# Minibinder design against VirB1

The target is the type IV secretion system protein VirB1 from Gammaproteobacteria.

Target sequence: MISTAAFLALAMQCAPDVAPDTLSRIVKTESGFNPWAIGVVGKPLSRQPRTKEEALNAIKQLDKRNANFSIGLAQINRQYFDVKEAESIFSPCTNLKMGSDILKDCYSRALKSGDSEQQALRKSFSCYYSGNYTRGFKKENNSTSYVERVVAANTTNIKVPALGDETVKEPSSQRDTPVYDAWDVLQQYPKYSQPEKSSSEPAAEKINEEKTDVKS

Starting binder: MTEEERRAEEKLYRIKSRAIDALVDLELKVQASDKLSEEQKREAIAMITEGKAAVLELRVAPMN

The two are predicted to dock like this:
Amino acid sequence: MISTAAFLALAMQCAPDVAPDTLSRIVKTESGFNPWAIGVVGKPLSRQPRTKEEALNAIKQLDKRNANFSIGLAQINRQYFDVKEAESIFSPCTNLKMGSDILKDCYSRALKSGDSEQQALRKSFSCYYSGNYTRGFKKENNSTSYVERVVAANTTNIKVPALGDETVKEPSSQRDTPVYDAWDVLQQYPKYSQPEKSSSEPAAEKINEEKTDVKS
Amino acid sequence: MTEEERRAEEKLYRIKSRAIDALVDLELKVQASDKLSEEQKREAIAMITEGKAAVLELRVAPMN
């Protein structure tokens, strides 16, 4: 898997219009920082590729079956490229650039609807996942939504605790109204009267249950 | 900004992007090596990290 330092250099160079913390949470959720990751709609791979050669061989087989799949750090869906170009799309820089462009498009459109920046950001995660602003909020088989997994993804080794407002509601599937500090842009460190459990979830293979540009 | 300046920035962007990709690929190969000690890997990765920082600092000369 790529290191934190490698990811930061890629993000700064290849995706400068997206905050590195935001992009890192998407990448952790999408690929677990595996540059060779392949997500397959319907039938996941039995094992993720560990090398570029394994990944390209898997793509050839998936293409023969006309599978719906997404590749690389940001899980760019095959709809965005010709399968013959898969090697270039696996490039970490190219992959992150394409992912950031998709997220920027999602975010800018959500802002035009009058949402706050933080709400538009969460809607952009849903849009990145599914092409629409609602599907990413729905709970899935693991009792979490995509947006929850991105927001909860902790990609730093150092966490700065925050104090904030005490407007507290009971956590729910969508009922809690936690308080976040300004530095907590992805709202990963909610302030409740009780500590929360896991701050991260394993990166899972993407199962594209959407019909189109679900993933970048 | 002139068209010439824009083209220079785009060219540098592509060069830097390819350089960062190549340095990341090298880092992955160092990490996977069974021929390097852990100390040798740390030292190589530190040098590669300095290289990535140097690439990020490259700029097209400003117009004044």
């Amino acid at each position: 898997m790529i290191s934190t330092a490698a990811f930061l250099a890629l993000a700064m160079q290849c995706a400068p219009d997206v905050a590195p913390d935001t992009l890192s949470r998407i990448v952790k959720t999408e690929s677990g920082f595996n540059p060779w990751a392949i997500g397959v709609v319907g039938k996941p791979l039995s094992r993720q590729p560990r090398t570029k050669e394994e990944a390209l061989n898997a793509i050839k087989q998936l293409d023969k079956r006309n599978a719906n799949f997404s590749i690389g750090l940001a899980q760019i869906n095959r709809q965005y490229f010709d399968v013959k170009e898969a090697e270039s799309i696996f490039s970490p820089c190219t992959n992150l650039k394409m992912g950031s462009d998709i997220l920027k498009d999602c975010y800018s459109r959500a802002l035009k609807s009058g949402d706050s920046e933080q709400q538009a950001l969460r809607k952009s995660f849903s849009c990145y996942y599914s092409g629409n602003y609602t599907r990413g909020f729905k709970k899935e088989n693991n009792s979490t939504s995509y947006v929850e997994r991105v927001v909860a993804a902790n990609t730093t080794n150092i966490k700065v605790p925050a104090l904030g407002d005490e407007t507290v509601k009971e956590p729910s599937s969508q009922r809690d109204t936690p308080v976040y500090d300004a530095w907590d842009v992805l709202q990963q460190y909610p302030k409740y009267s009780q500590p929360e459990k896991s701050s991260s979830e394993p990166a899972a293979e993407k199962i594209n249950e959407e019909k189109t540009d679900v993933k970048s | 900004m002139t068209e010439e300046e824009r083209r220079a920035e785009e060219k540098l962007y592509r060069i830097k992007s390819r350089a960062i990709d190549a340095l990341v690929d090298l880092e992955l190969k160092v990490q996977a090596s069974d021929k390097l000690s852990e100390e040798q890997k740390r030292e190589a990765i530190a040098m590669i990290t300095e290289g990535k920082a140097a690439v990020l600092e490259l700029r097209v000369a400003p117009m004044n």

All structures and binding outcomes here are computational predictions, and none comes from an experiment.

## Along the binder's first helix

Step 1 mutates the binder's Val24 to Leu and Leu28 to Lys. Val24 rests on target Ala6 and Leu10, and Leu28 on target Ile2. Predicted affinity is far lower, and no reliable pose emerges. Crowding or a charge beside nonpolar groups could be responsible.

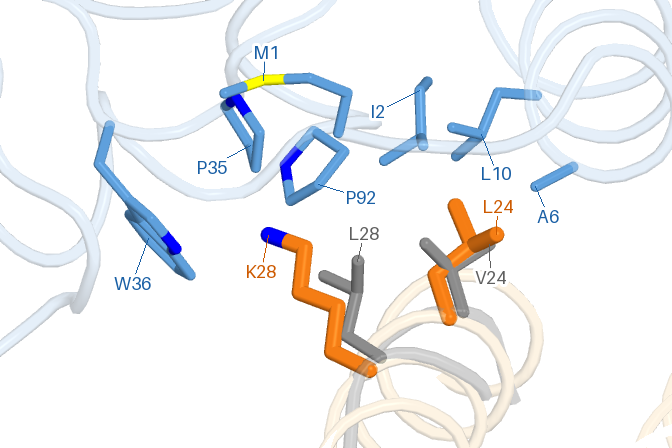
Val24 to Leu and Leu28 to Lys, overlaid on the parent pose near target Ile2, Ala6 and Leu10, with old side chains gray, new ones orange and target residues blue. Each close-up shows one of several predicted models, with close polar atoms joined by dashes; the text counts only contacts that most of the models share.

Step 2 changes Tyr13 to Glu and Ser17 to Gln. Both original residues hydrogen-bond to target Gln13, the tyrosine through a backbone contact. The variant comes out far behind in the prediction. Its placement is uncertain, so the cause is unclear.

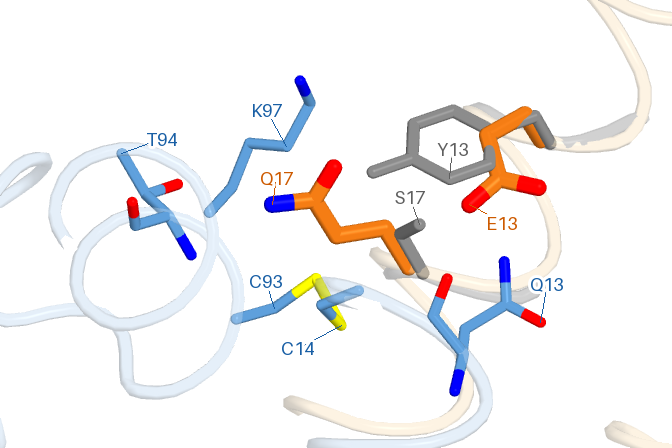
Tyr13 to Glu and Ser17 to Gln on the parent pose, near target Gln13 and Cys93.

Step 3 pairs Tyr13 to Glu with Glu27 to His, altering the partners of target Gln13 and Ser3. It is predicted to bind much more weakly, again without a dependable pose. The shared glutamate is a suspect, but it is not tested alone.

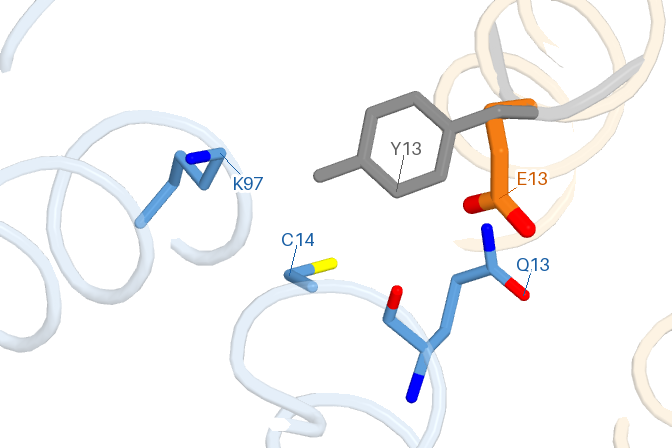
Tyr13 to Glu on the parent pose, beside target Gln13, Cys14 and Lys97.

Step 4 revisits these hydrogen-bonding positions with Tyr13 to Phe and Glu27 to Asp. Predicted affinity is about unchanged, and the starting binder remains the parent sequence. Phe13 keeps the backbone bond to target Gln13, while the shorter Asp27 only grazes target Ser3 and Ala6. The tyrosine hydroxyl appears dispensable.

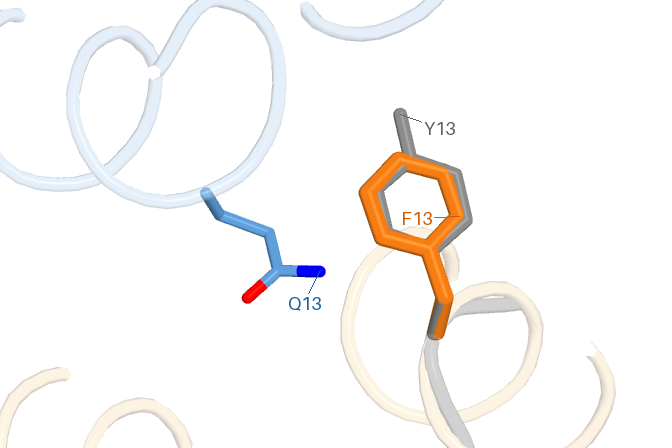
Tyr13 to Phe beside target Gln13, with the old binder laid onto the new pose.

## Where the two helices meet the target

Step 5 makes Ser17 to Ala and, on the second helix, Lys52 to Phe. The serine hydrogen-bonds to target Gln13, and the lysine lies against target Ala9. This design comes out ahead in the prediction and becomes the parent sequence. Ala17 touches target Cys93, Phe52 covers target Ala5, Ala6 and Ala9, and binder Leu28 now reaches target Trp36. Alanines leave a shallow nonpolar surface that plausibly suits a ring better than a charged chain, although the mutations share the credit.

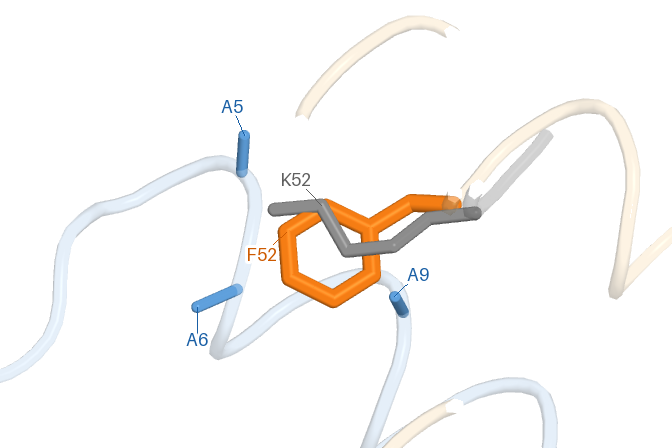
Lys52 to Phe over target Ala5, Ala6 and Ala9.

Step 6 tries Ala17 to Gly, next to target Cys93, and Glu27 to Arg, at the hydrogen bond to target Ser3. Predicted affinity falls sharply, and the binder cannot be placed with confidence. Glycine may loosen the helix, and arginine may be a poor partner for the target's amino-terminal end.

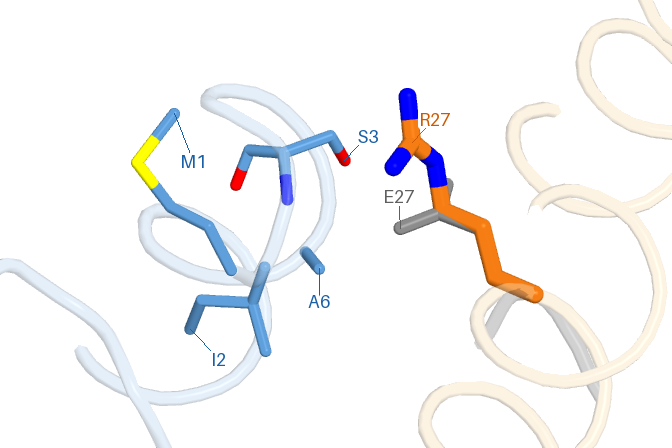
Glu27 to Arg on the parent pose, near target Met1, Ile2, Ser3 and Ala6.

Step 7 introduces Asp21 to Phe and Leu56 to Trp. Asp21 hydrogen-bonds to target Ser91 and the Cys93 backbone, while Leu56 sits against target Ala9, Met12 and Gln13. The result is far behind in the prediction. The binder shifts, with Phe21 meeting target Leu10, Cys14 and Cys93, and Trp56 reaching only Met12. The new nonpolar contacts probably cannot repay the lost hydrogen bonds and poorer fit.

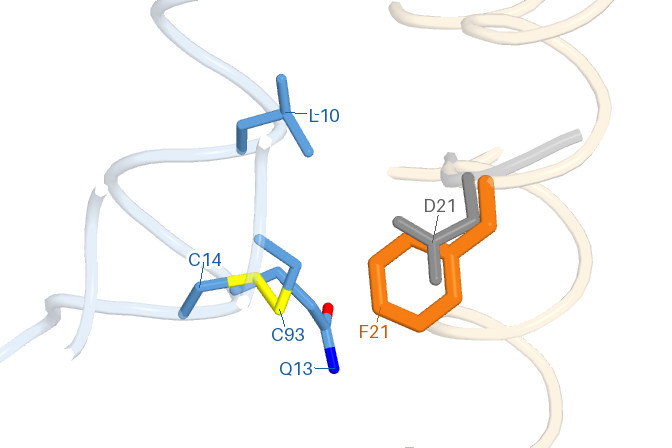
Asp21 to Phe near target Leu10, Cys14 and Cys93, with the old binder laid onto the new pose.

Step 8 changes Asp21 to Asn, at the bonds to target Ser91 and Cys93, and Phe52 to Tyr, over the target's alanines. It draws level in the prediction and is not carried forward. Asn21 keeps those bonds and Tyr52 covers the same patch, though binder Leu28 leaves target Trp36. Position 21 seems to need hydrogen bonding more than charge.

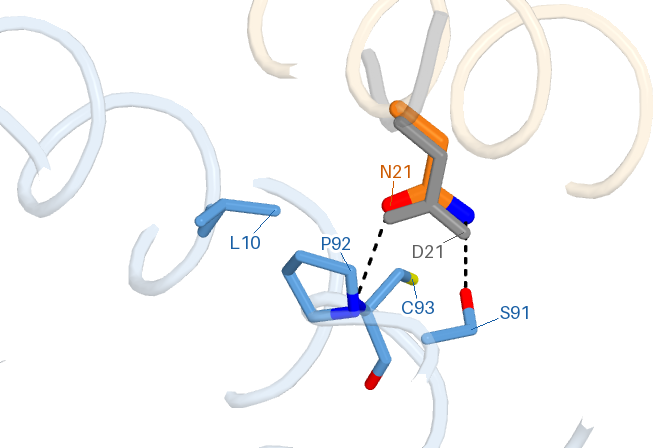
Asp21 to Asn beside target Ser91, Pro92 and Cys93.

## Around target Leu10 and Gln13

Step 9 combines Lys16 to Glu with Ile20 to Lys. Lys16 leans on target Gln13, and Ile20 nestles among target Ala9, Leu10 and Gln13. The pair is predicted to bind far more weakly and yields no trustworthy pose. Burying a lysine in this largely nonpolar site is likely costly, and the charge reversal at 16 may contribute.

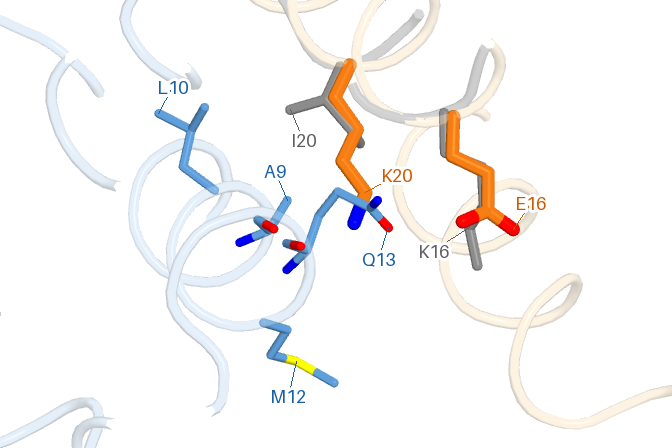
Ile20 to Lys and Lys16 to Glu on the parent pose, facing target Ala9, Leu10 and Gln13.

Step 10 makes Ala17 to Asn, against target Cys93, and Ile20 to Trp, against target Ala9, Leu10 and Gln13. Predicted affinity is much lower. Both new residues keep the old neighbors, and Trp20 also reaches Cys93. However, binder Asp21 loses Cys93 and binder Val24 trades target Leu10 for Pro92, suggesting that the added bulk displaces useful contacts.

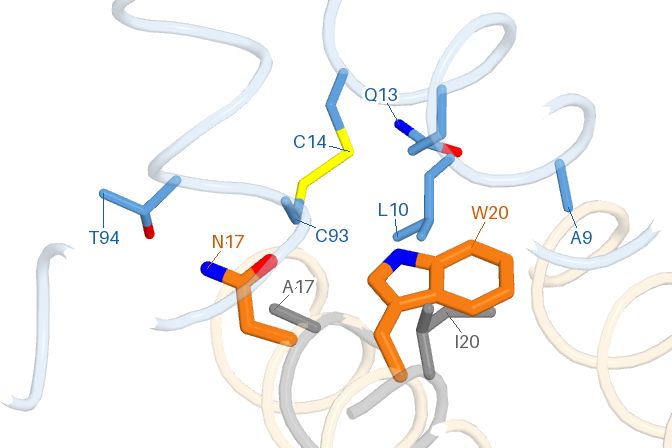
Ile20 to Trp and Ala17 to Asn near target Leu10, Gln13 and Cys93, with the old binder laid onto the new pose.

Step 11 joins Lys16 to Glu with Val24 to Leu, whose original side chains touch target Gln13 and Leu10, respectively. The variant lands far behind in the prediction. In a shifted pose, Glu16 hardly reaches Gln13, Leu24 adds target Pro92, and binder Asp21 loses its bonds to target Ser91 and Cys93. The longer leucine may push the helix off that anchor, though the glutamate could also matter.

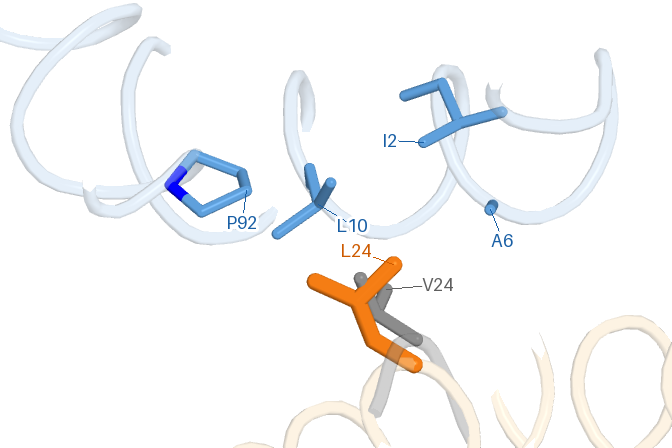
Val24 to Leu near target Leu10 and Pro92, with the old binder laid onto the new pose.

## The edges of the interface

Step 12 tests Leu28 to Tyr and Leu56 to Phe. The former leucine touches target Ile2 and Trp36, the latter target Ala9, Met12 and Gln13. The design is predicted to bind much more weakly. The pose moves: Tyr28 leaves Ile2 to lie on target Met1, Pro35, Trp36 and Arg50, while Phe56 retains only Met12. Like tryptophan, this ring seems to fit position 56 less well than leucine.

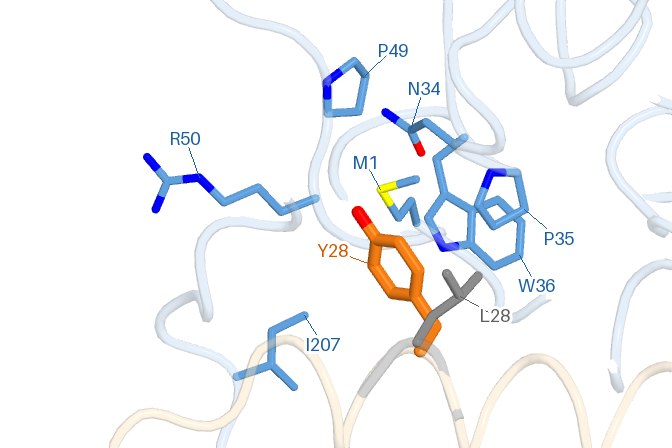
Leu28 to Tyr near target Met1, Pro35, Trp36 and Arg50, with the old binder laid onto the new pose.

Step 13 applies Tyr13 to Glu and Lys16 to Glu, both at contacts with target Gln13. Predicted affinity drops steeply. Glu13 only brushes Gln13, whereas Glu16 stays against it and adds a hydrogen bond. These contacts hardly explain so large a loss, but every variant with either glutamate so far fares poorly.

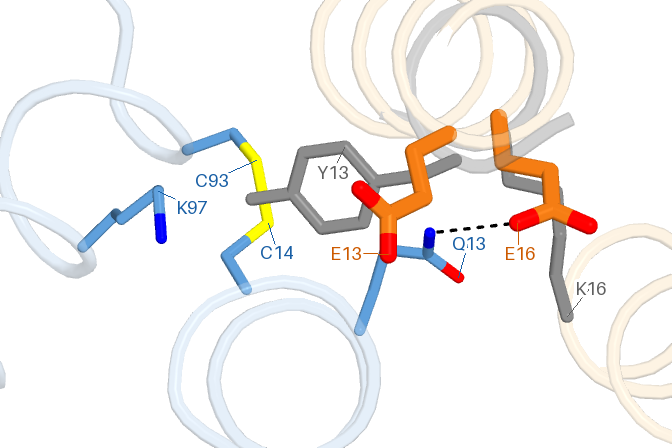
Tyr13 to Glu and Lys16 to Glu near target Gln13 and Lys97.

Step 14 changes Ala17 to Arg, beside target Cys93, and Leu28 to Glu, beside target Ile2 and Trp36. It comes out far behind in the prediction, with no convincing pose. Arginine may be too large for its site, and glutamate too polar for its neighbors.

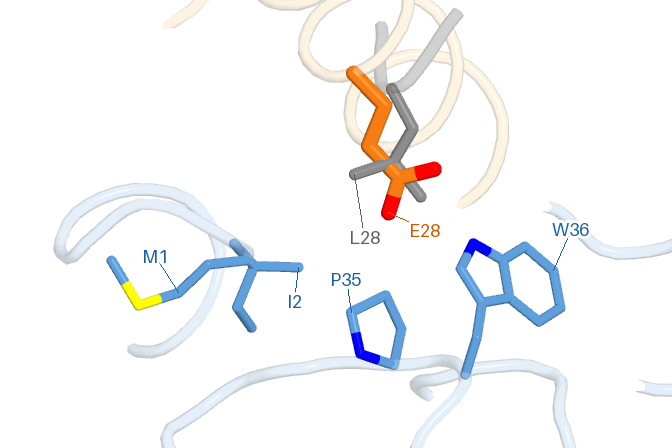
Leu28 to Glu near target Met1, Ile2, Pro35 and Trp36.

Step 15 makes Glu27 to Asp, at the bond to target Ser3, and Leu56 to Ala, over target Ala9, Met12 and Gln13. Predicted affinity is far lower. Asp27 still bonds to Ser3, now through its backbone too, but Ala56 makes no lasting contact and binder Ile20 loses target Ala9. Since Asp27 is tolerated in step 4, the missing leucine is the likelier cause.

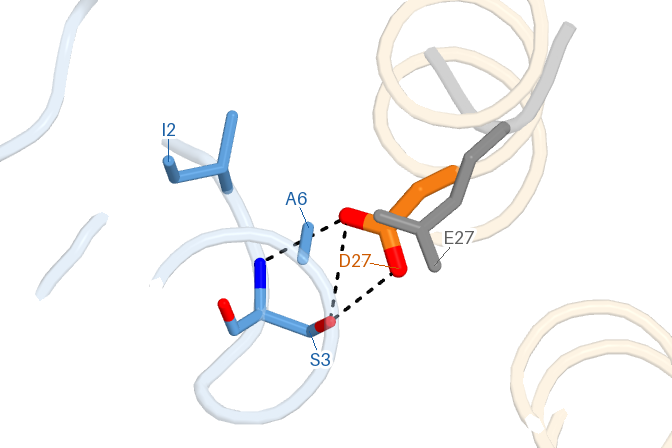
Glu27 to Asp near target Ile2, Ser3 and Ala6.

Step 16 mutates Ala17 to Ser and Glu50 to Arg. The alanine touches target Cys93, while the glutamate, on the second helix, has no consistent target contact. The variant is predicted to bind more tightly and becomes the parent sequence. Ser17 recovers the hydrogen bond to target Gln13, which may help. Arg50 also stays clear of the target, so the contacts cannot explain any part it plays.

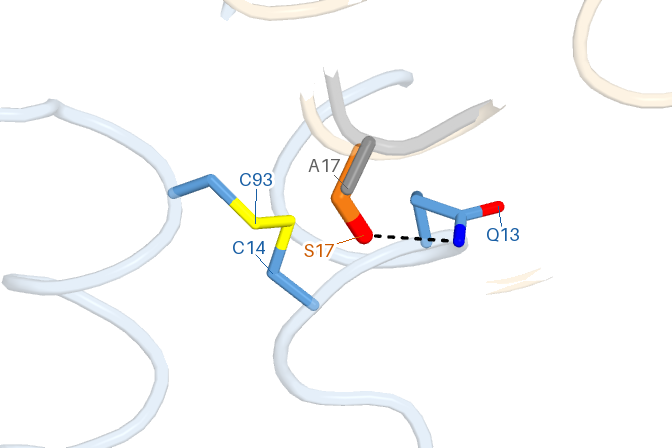
Ala17 to Ser near target Gln13 and Cys93, with the old binder laid onto the new pose.

## The interface as a whole

The best design comes from step 16: MTEEERRAEEKLYRIKSRAIDALVDLELKVQASDKLSEEQKREAIAMITRGFAAVLELRVAPMN

It differs from the start only by Glu50 to Arg and Lys52 to Phe, has a confidently modelled interface, and is predicted to bind far more tightly.

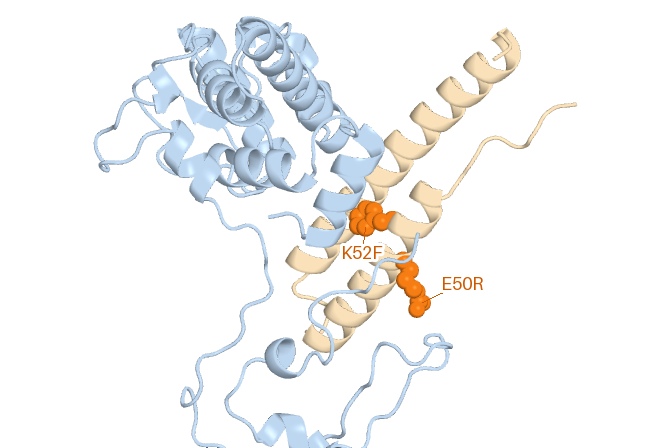
The final complex, with the target pale blue, the binder pale orange and the side chains changed from the start as orange spheres.

Because mutations come in pairs, individual preferences are inferred. The predictions favor aliphatic side chains at binder Ile20, Val24, Leu28 and Leu56, covering the target's first helix and nearby Ile2 and Trp36. They also favor Phe or Tyr at 52, over the target's alanines.

The preferred polar contacts come from Asp or Asn at 21, bonding to target Ser91 and Cys93, an acidic residue at 27 for target Ser3, and a small residue at 17, with Ser reaching target Gln13. An aromatic residue at 13 and Lys16 flank that glutamine.

The predictions argue against glutamate at 13 or 16, glycine or larger residues at 17, charges at 20 or 28, and extra bulk at 20, 21, 24 or 28. At 56, both rings and alanine accompany large predicted losses, leaving leucine the favored choice.